# Mutating a nanobody against a helix-turn-helix protein

The surface this nanobody covers spans helices and loops of its target, a helix-turn-helix protein from Alphaproteobacteria. It combines hydrophobic side chains, acidic groups, an arginine and exposed backbone. All structures and binding outcomes here are computed predictions, not measurements.

Target sequence: MTPEQCRAGRALVDWSRERLADASKVSHRTIVDFERGARAPRAGTLEALRHALEDLGVVFLASGEVKDGGPGVRLKKEG

Starting nanobody: QVQLQESGGGLVQAGGSLRLSCAASGNLASLKTVGWYRQAPGKEREFVAAISSFGGTNYADSVKGRFTISRDNAKNTVYLQMNSLKPEDTAVYYCASNNGSYWGQGTQVTVSS

Predicted starting complex, target first:
């Protein structure tokens, strides 16, 4: 999960960073630093953030991955 | 702007059940998430549960398996079904929208041993 995907996931469920922090038990400051690209968090921290958003219905996609889901946006592949 | 009002709190014995209601004054469907929070005396507010407009739910570990959040858009209401209540669940319970700007007066839940 990239910083941009985290921001997009929060937007899809209309969660502030505070709500994500509350649900994931990741500190608000850690989320702020991650989303602006200032620091790469540990893998366990990324998993906690992703799971909190996935629980609410966010579907994260890897490059080129196809999954059934609702309306969304993605970057084109570099080509 | 949607306003939320909590109800359904009360005094209950340990092991008992209560159902809290969060009635929306506006269109509940316009809120992408609604959550329940609680605050016990002398403690910080703690997350309890959230439900998204997509039907997804998230629960604090302390309430998983005992509490169920649901939403009924036709009745413009979000519910928190609380089963197997413990004295540790004693708190004022607040319903809040996803943006967190508005808190109701809360509803008191007291669980006696």
């Amino acid at each position: 999960m990239t910083p941009e995907q985290c921001r997009a996931g929060r937007a899809l469920v209309d969660w502030s960073r505070e709500r994500l922090a509350d649900a994931s038990k990741v500190s608000h400051r850690t989320i702020v630093d991650f989303e602006r690209g200032a620091r790469a968090p540990r893998a366990g921290t990324l998993e906690a953030l992703r799971h909190a958003l996935e629980d609410l219905g966010v579907v994260f996609l890897a490059s080129g991955e196809v999954k059934d889901g609702g309306p969304g946006v993605r970057l084109k592949k570099e080509g | 702007q949607v306003q939320l009002q909590e109800s359904g709190g009360g005094l209950v014995q340990a092991g008992g059940s209560l159902r809290l209601s969060c009635a929306a004054s506006g269109n509940l469907a316009s809120l992408k998430t609604v959550g329940w929070y609680r605050q016990a005396p002398g403690k910080e507010r703690e997350f309890v549960a959230a439900i998204s407009s997509f039907g997804g739910t998230n629960y604090a570990d302390s309430v998983k398996g005992r509490f169920t959040i649901s939403r009924d858009n036709a009745k413009n209401t979000v519910y928190l079904q609380m089963n197997s209540l413990k004295p540790e669940d004693t708190a004022v319970y607040y319903c809040a929208s996803n943006n967190g700007s508005y808190w109701g007066q809360g509803t008191q839940v007291t669980v006696s041993s």

Residues are numbered sequentially along each chain, without an antibody scheme. Initially, binder Thr33 in CDR1 meets target Val13 and Trp15, CDR2 lies against target Asp55 and Leu56, and CDR3 reaches target Asp14. The binder's framework residues Tyr37, Phe47 and Trp103 together cover target Arg19, Asp22 and Ala23. Each design is compared with its parent sequence, the best one so far.

1. Problem: Are Ser53Arg, Asn58Ala and Asn98Gly together likely to hurt the interaction?

Solution: No, they are predicted to help, and all three carry forward. In CDR2, Ala58 trades a hydrogen bond and packing with target Asp55 for packing against target Leu56, while position 53 makes no lasting contact either way. In CDR3, Gly98 gives up hydrogen bonding to target Asp14, but binder Asn99 now bonds to that residue backbone to backbone. Glycine may let the loop settle differently, though no mutation is tested alone.

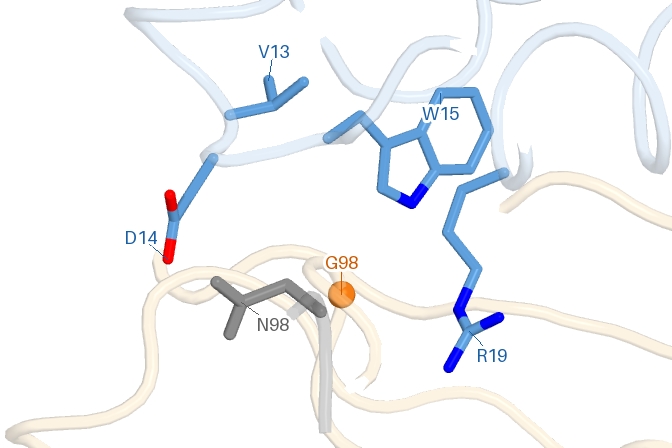
Asn98Gly is shown with the old side chain gray, the new residue orange, and target Val13, Asp14, Trp15 and Arg19 blue. Only one of the repeated predictions is pictured each time, with dashes for its possible hydrogen bonds; only those that persist from model to model count as bonds in the text.

2. Problem: Can I order Ser97Thr with Gly98Tyr without worrying about losing binding?

Solution: No, predicted binding drops, so the parent sequence stays. In its CDR3, the Ser97 backbone hydrogen-bonds to target Arg19, and Gly98 grazes target Asp14, Trp15, Ser16 and Arg19. The variant cannot be placed reliably. Tyrosine may crowd this spot, but threonine could also contribute.

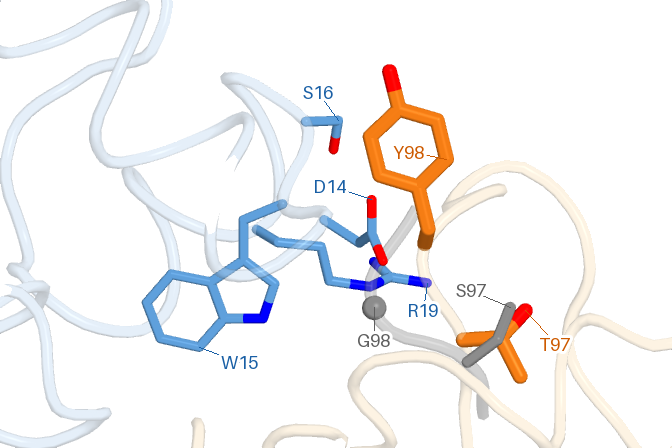
Gly98Tyr and Ser97Thr appear with target Asp14, Trp15, Ser16 and Arg19.

3. Problem: Should I expect Ser52Asp to boost binding?

Solution: No, expect a steep decline. Ser52 in CDR2 hydrogen-bonds to the backbone of target Leu56, whereas the variant yields no dependable complex. A negative charge probably suits neither the backbone oxygens nor the hydrophobic side chains nearby.

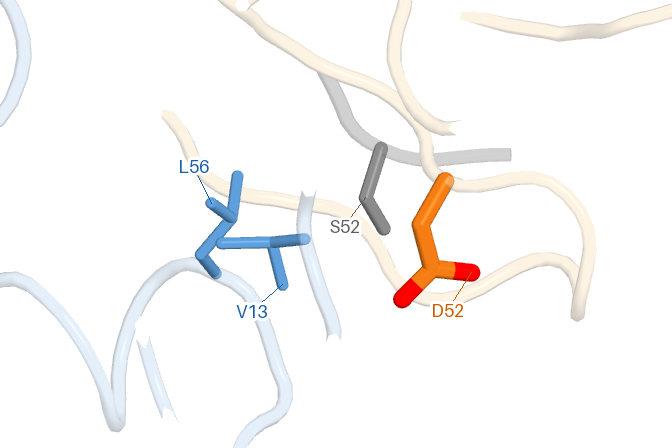
Ser52Asp appears with target Val13 and Leu56.

4. Problem: Does the Ala50Met variant bind more tightly than the parent sequence?

Solution: No, modelled binding is weaker. Ala50 in CDR2 only brushes target Trp15 and Leu56, and with methionine the binder's placement becomes uncertain. The longer side chain may need more room than this site offers.

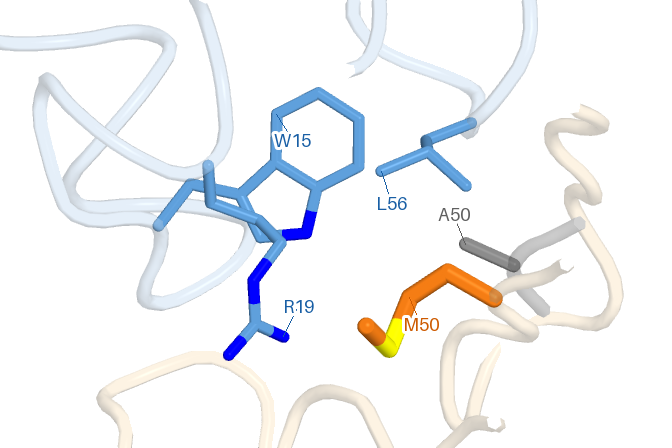
Ala50Met is drawn with target Trp15, Arg19 and Leu56.

5. Problem: Does Thr33Arg compromise binding relative to the parent sequence?

Solution: Yes, the predicted loss is large. Thr33 in CDR1 hydrogen-bonds to the backbone of target Val13 and rests against target Trp15. No convincing arrangement emerges with arginine, which is probably too long for such close contacts.

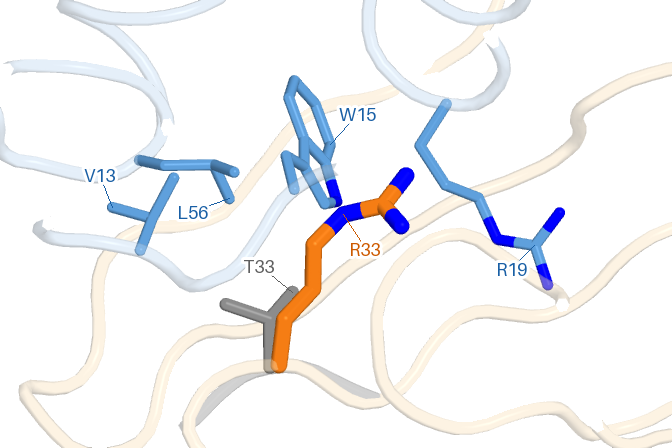
Thr33Arg, laid onto the parent's pose, appears with target Val13, Trp15, Arg19 and Leu56.

6. Problem: Is the Gly56Asn variant worth pursuing for binding?

Solution: Yes, it is predicted to bind better and becomes the parent sequence. Gly56 in CDR2 hardly reaches target Asp55 and Leu56, while asparagine packs against target Leu56 and Gly57. This added contact may outweigh the hydrogen bonds lost from binder Ser52 and Thr57 to the target backbone at Leu56 and Asp55, respectively.

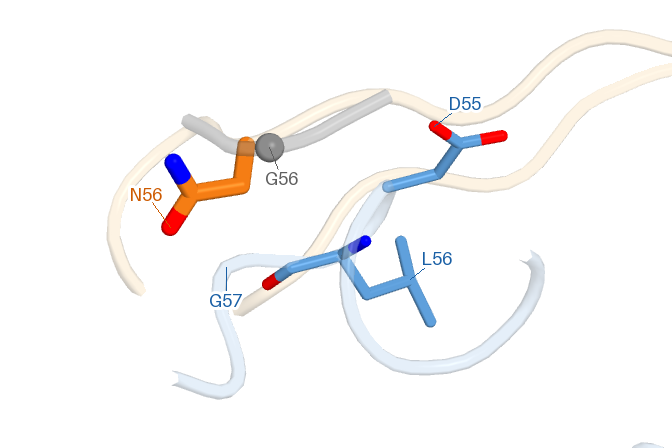
Gly56Asn appears with target Asp55, Leu56 and Gly57.

7. Problem: Could you tell me whether Ile51Pro is likely to hurt the interaction?

Solution: Yes, it is expected to hurt badly. Ile51 in CDR2 only skims target Leu56, so that contact hardly explains why the variant lacks a reliable fit. Proline restricts the backbone and removes its amide hydrogen, which may distort the strand supporting CDR2.

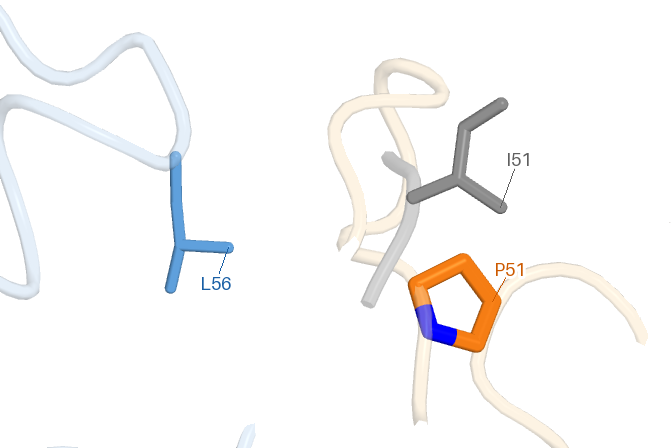
Ile51Pro is drawn with target Leu56.

8. Problem: Can I order Gly100Asn without risking binding?

Solution: Yes, binding is predicted to hold about steady, though the parent sequence keeps glycine. Either residue at this CDR3 position hydrogen-bonds to target Arg19 through its backbone, which may explain why the side chain matters little.

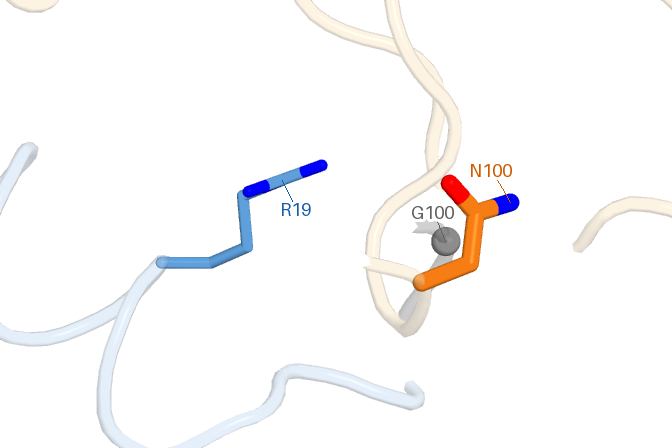
Gly100Asn appears with target Arg19.

9. Problem: Should I expect Gly98Phe with Asn99His to boost binding?

Solution: No, expect a large decline. In the current parent's CDR3, Gly98 forms a backbone-to-backbone hydrogen bond with target Ser16, and Asn99 leans on target Asp14. The variant has no trustworthy placement. The rings may obstruct this close approach, but their effects cannot be separated.

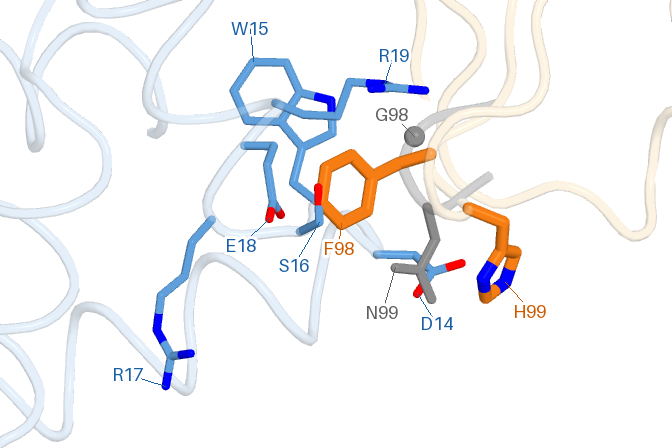
Gly98Phe and Asn99His, laid onto the parent's pose, appear with target Asp14 through Arg19.

10. Problem: Does the variant with Thr33Tyr and Thr57Tyr bind more tightly than the parent sequence?

Solution: No, computed binding is far weaker. Binder Thr33 engages the target's Val13 backbone and Trp15, while Thr57 in CDR2 lightly touches target Asp55 and Leu56. The tyrosines leave the complex unresolved. Crowding at position 33 would agree with the arginine result, although Tyr57 may share responsibility.

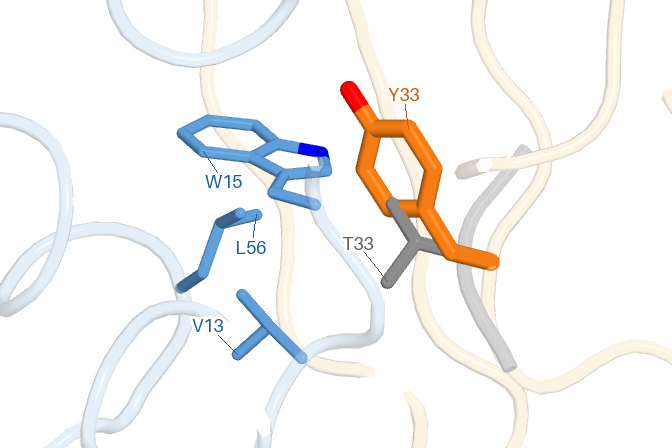
Thr33Tyr is drawn with target Val13, Trp15 and Leu56.

11. Problem: Do Asn56Lys and Ser97Asn together compromise binding?

Solution: Yes, predicted binding falls. Binder Lys56 keeps the packing against target Leu56 but loses that against target Gly57. Binder Asn97 retains serine's backbone hydrogen bond to target Arg19. The reduced packing is a plausible cause, though neither mutation is isolated.

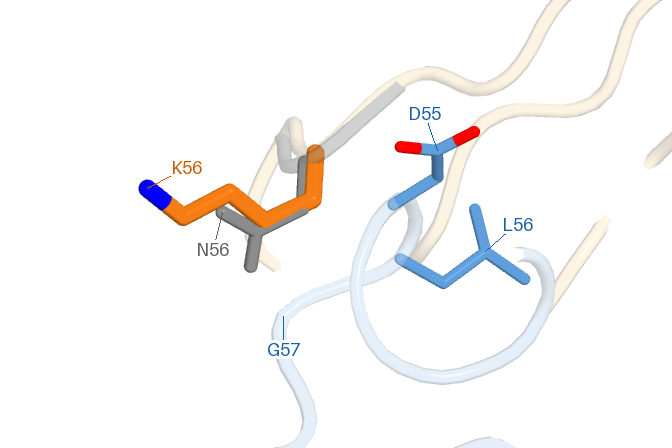
Asn56Lys appears with target Asp55, Leu56 and Gly57.

12. Problem: Is the Gly100Asp variant worth pursuing?

Solution: Not for binding, which is predicted to stay about the same, so the parent sequence stands. The backbone hydrogen bond to target Arg19 persists, while binder Ala58 loses its packing against target Leu56. Despite their opposite charges, the new aspartate and the target arginine form no modelled salt bridge.

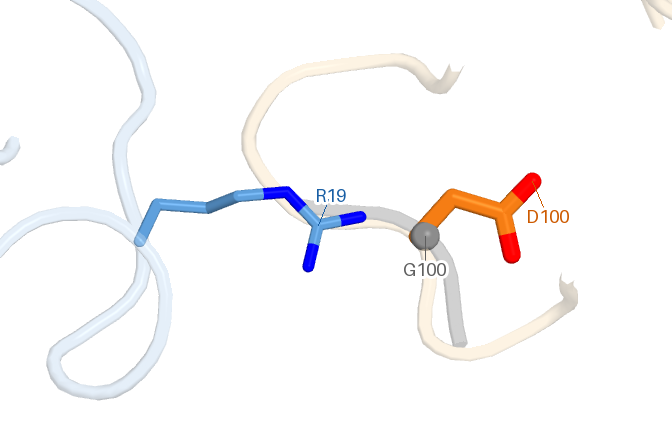
Gly100Asp is drawn with target Arg19.

13. Problem: Are Ala58Asp and Gly98Asn likely to hurt the interaction?

Solution: Yes, a severe loss is predicted. In the parent sequence, Ala58 sits against target Asp55 and Leu56, and Gly98 bonds to the backbone of target Ser16. The variant finds no clear binding position. Its Asp58 may repel target Asp55, and restoring Asn98 may disfavor the loop shape that glycine allows.

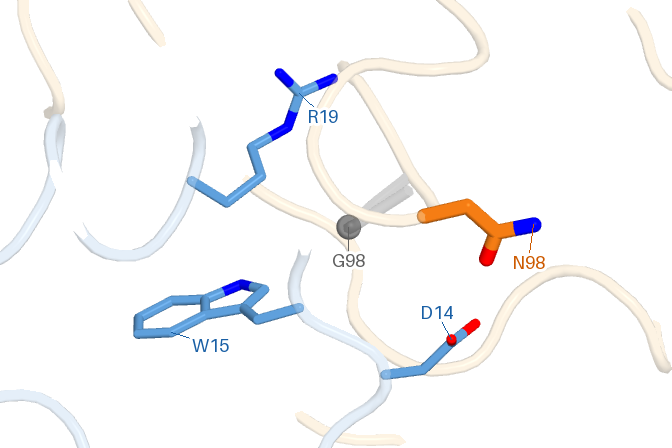
Gly98Asn, laid onto the parent's pose, appears with target Asp14, Trp15 and Arg19.

14. Problem: Can I order Ala58Trp without worrying about losing binding?

Solution: No, predicted binding drops sharply. Alanine's methyl group fits against target Asp55 and Leu56, whereas tryptophan gives no credible complex. Its large ring probably overfills the space, even with a hydrophobic partner nearby.

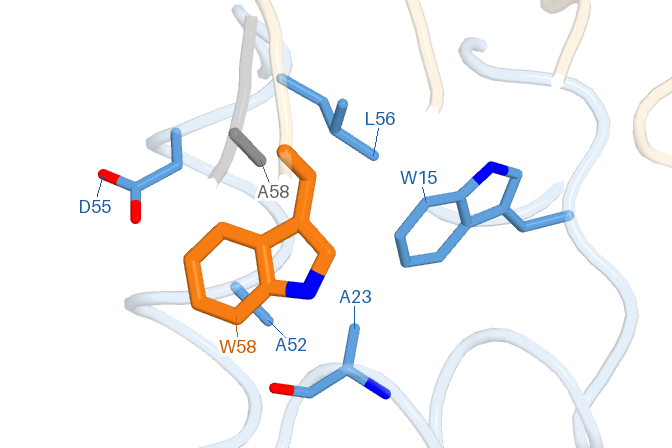
Ala58Trp appears with target Trp15, Ala23, Ala52, Asp55 and Leu56.

15. Problem: Should I expect Ala96Tyr to boost binding?

Solution: No, expect a decline. At this CDR3 position, tyrosine packs against target Arg19, which alanine scarcely reaches, and binder Arg45 gains a salt bridge with target Asp22. However, binder Gly98 loses its backbone bond to target Ser16, and binder Trp103 no longer rests on target Arg19. The lost contacts seem to matter more than the new ones.

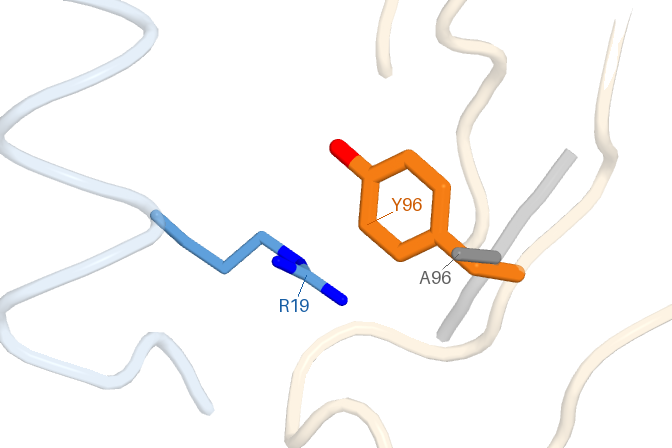
Ala96Tyr is drawn with target Arg19.

16. Problem: Does the variant with Ala50Ser, Ile51Val and Gly98Ser bind more tightly than the parent sequence?

Solution: No, predicted binding is much weaker. In the parent, Ala50 grazes target Trp15 and Leu56, Ile51 grazes that same leucine, and Gly98 bonds to the backbone of target Ser16. The variant's contacts cannot be assigned with confidence. Added polarity at position 50 or reduced flexibility at 98 could be responsible, and valine cannot be excluded.

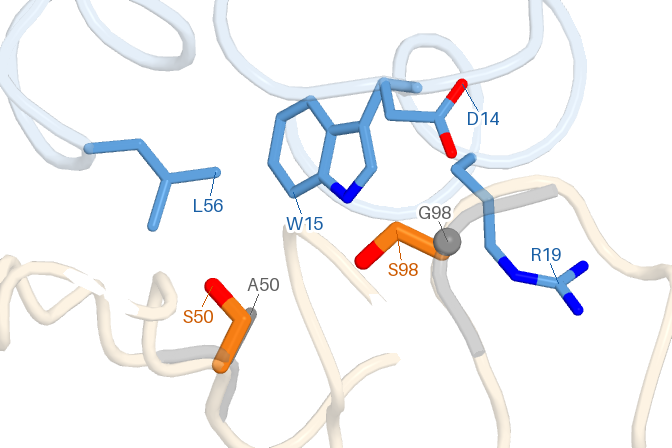
Gly98Ser and Ala50Ser, laid onto the parent's pose, appear with target Asp14, Trp15, Arg19 and Leu56.

17. Problem: Do Leu31Lys and Ser52Thr compromise binding relative to the parent sequence?

Solution: No, they bring a predicted improvement, and both are kept. Position 31 in CDR1 has no stable target contact before or after. Binder Thr52 packs against target Val13 and Leu56, where serine only brushes the leucine, so its extra methyl group may help, although the mutations are not separated. Elsewhere, the backbones of binder Thr33 and Gly98 gain hydrogen bonds to target Asp14 and Ser16, respectively, and binder Ala50 settles against target Leu56. Binder Lys32, Thr33 and Asn56 lose their respective packing against target Asp14, Trp15 and Leu56.

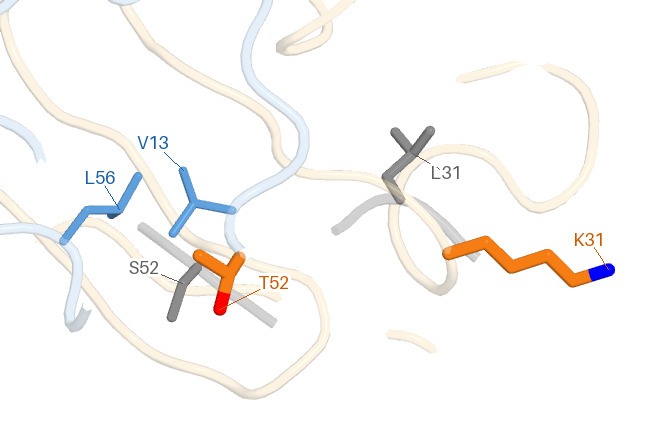
Ser52Thr and Leu31Lys appear with target Val13 and Leu56.

Design 17 is the best overall, carrying Leu31Lys, Ser52Thr, Ser53Arg, Gly56Asn, Asn58Ala and Asn98Gly. It is predicted to bind far better than the starting nanobody, with moderate confidence in the modelled interface.

Final nanobody: QVQLQESGGGLVQAGGSLRLSCAASGNLASKKTVGWYRQAPGKEREFVAAITRFGNTAYADSVKGRFTISRDNAKNTVYLQMNSLKPEDTAVYYCASGNGSYWGQGTQVTVSS

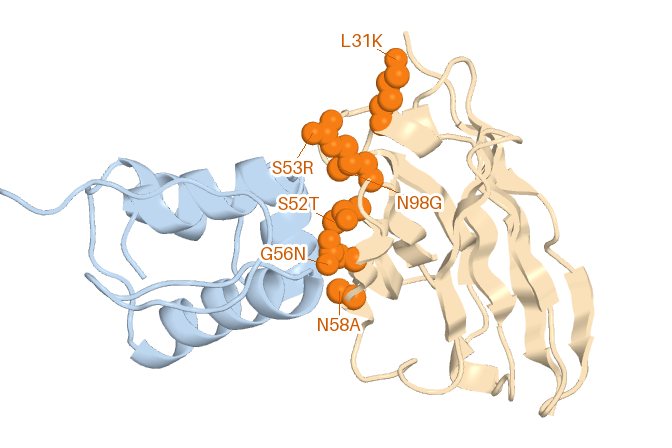
The whole final complex shows the target in pale blue and the binder in pale orange, with side chains that differ from the start as orange spheres.

For this target, the predictions favor compact, uncharged binder side chains around target Val13 and Leu56: threonine at 33 for hydrogen bonding, and Ala50, Thr52 and Ala58 for packing. Asparagine is favored over glycine at binder position 56, though its packing does not persist in the final model. The framework aromatics Tyr37, Phe47 and Trp103 together cover target Trp15, Arg19, Asp22 and Ala23, but no design tests replacements for them.

In CDR3, the predictions favor backbone hydrogen bonds, from Ser97 and Gly100 to target Arg19 and from Gly98 to target Ser16. Binder position 100 tolerates asparagine or aspartate. Every design that replaces Gly98 fares worse, although each also carries another mutation.

The binder changes that the predictions argue against are bulky side chains at 33, 50, 58 and 96, proline at 51, and aspartate at 52 and possibly 58. Overall, they favor small residues that let the binder's backbone lie close to the target.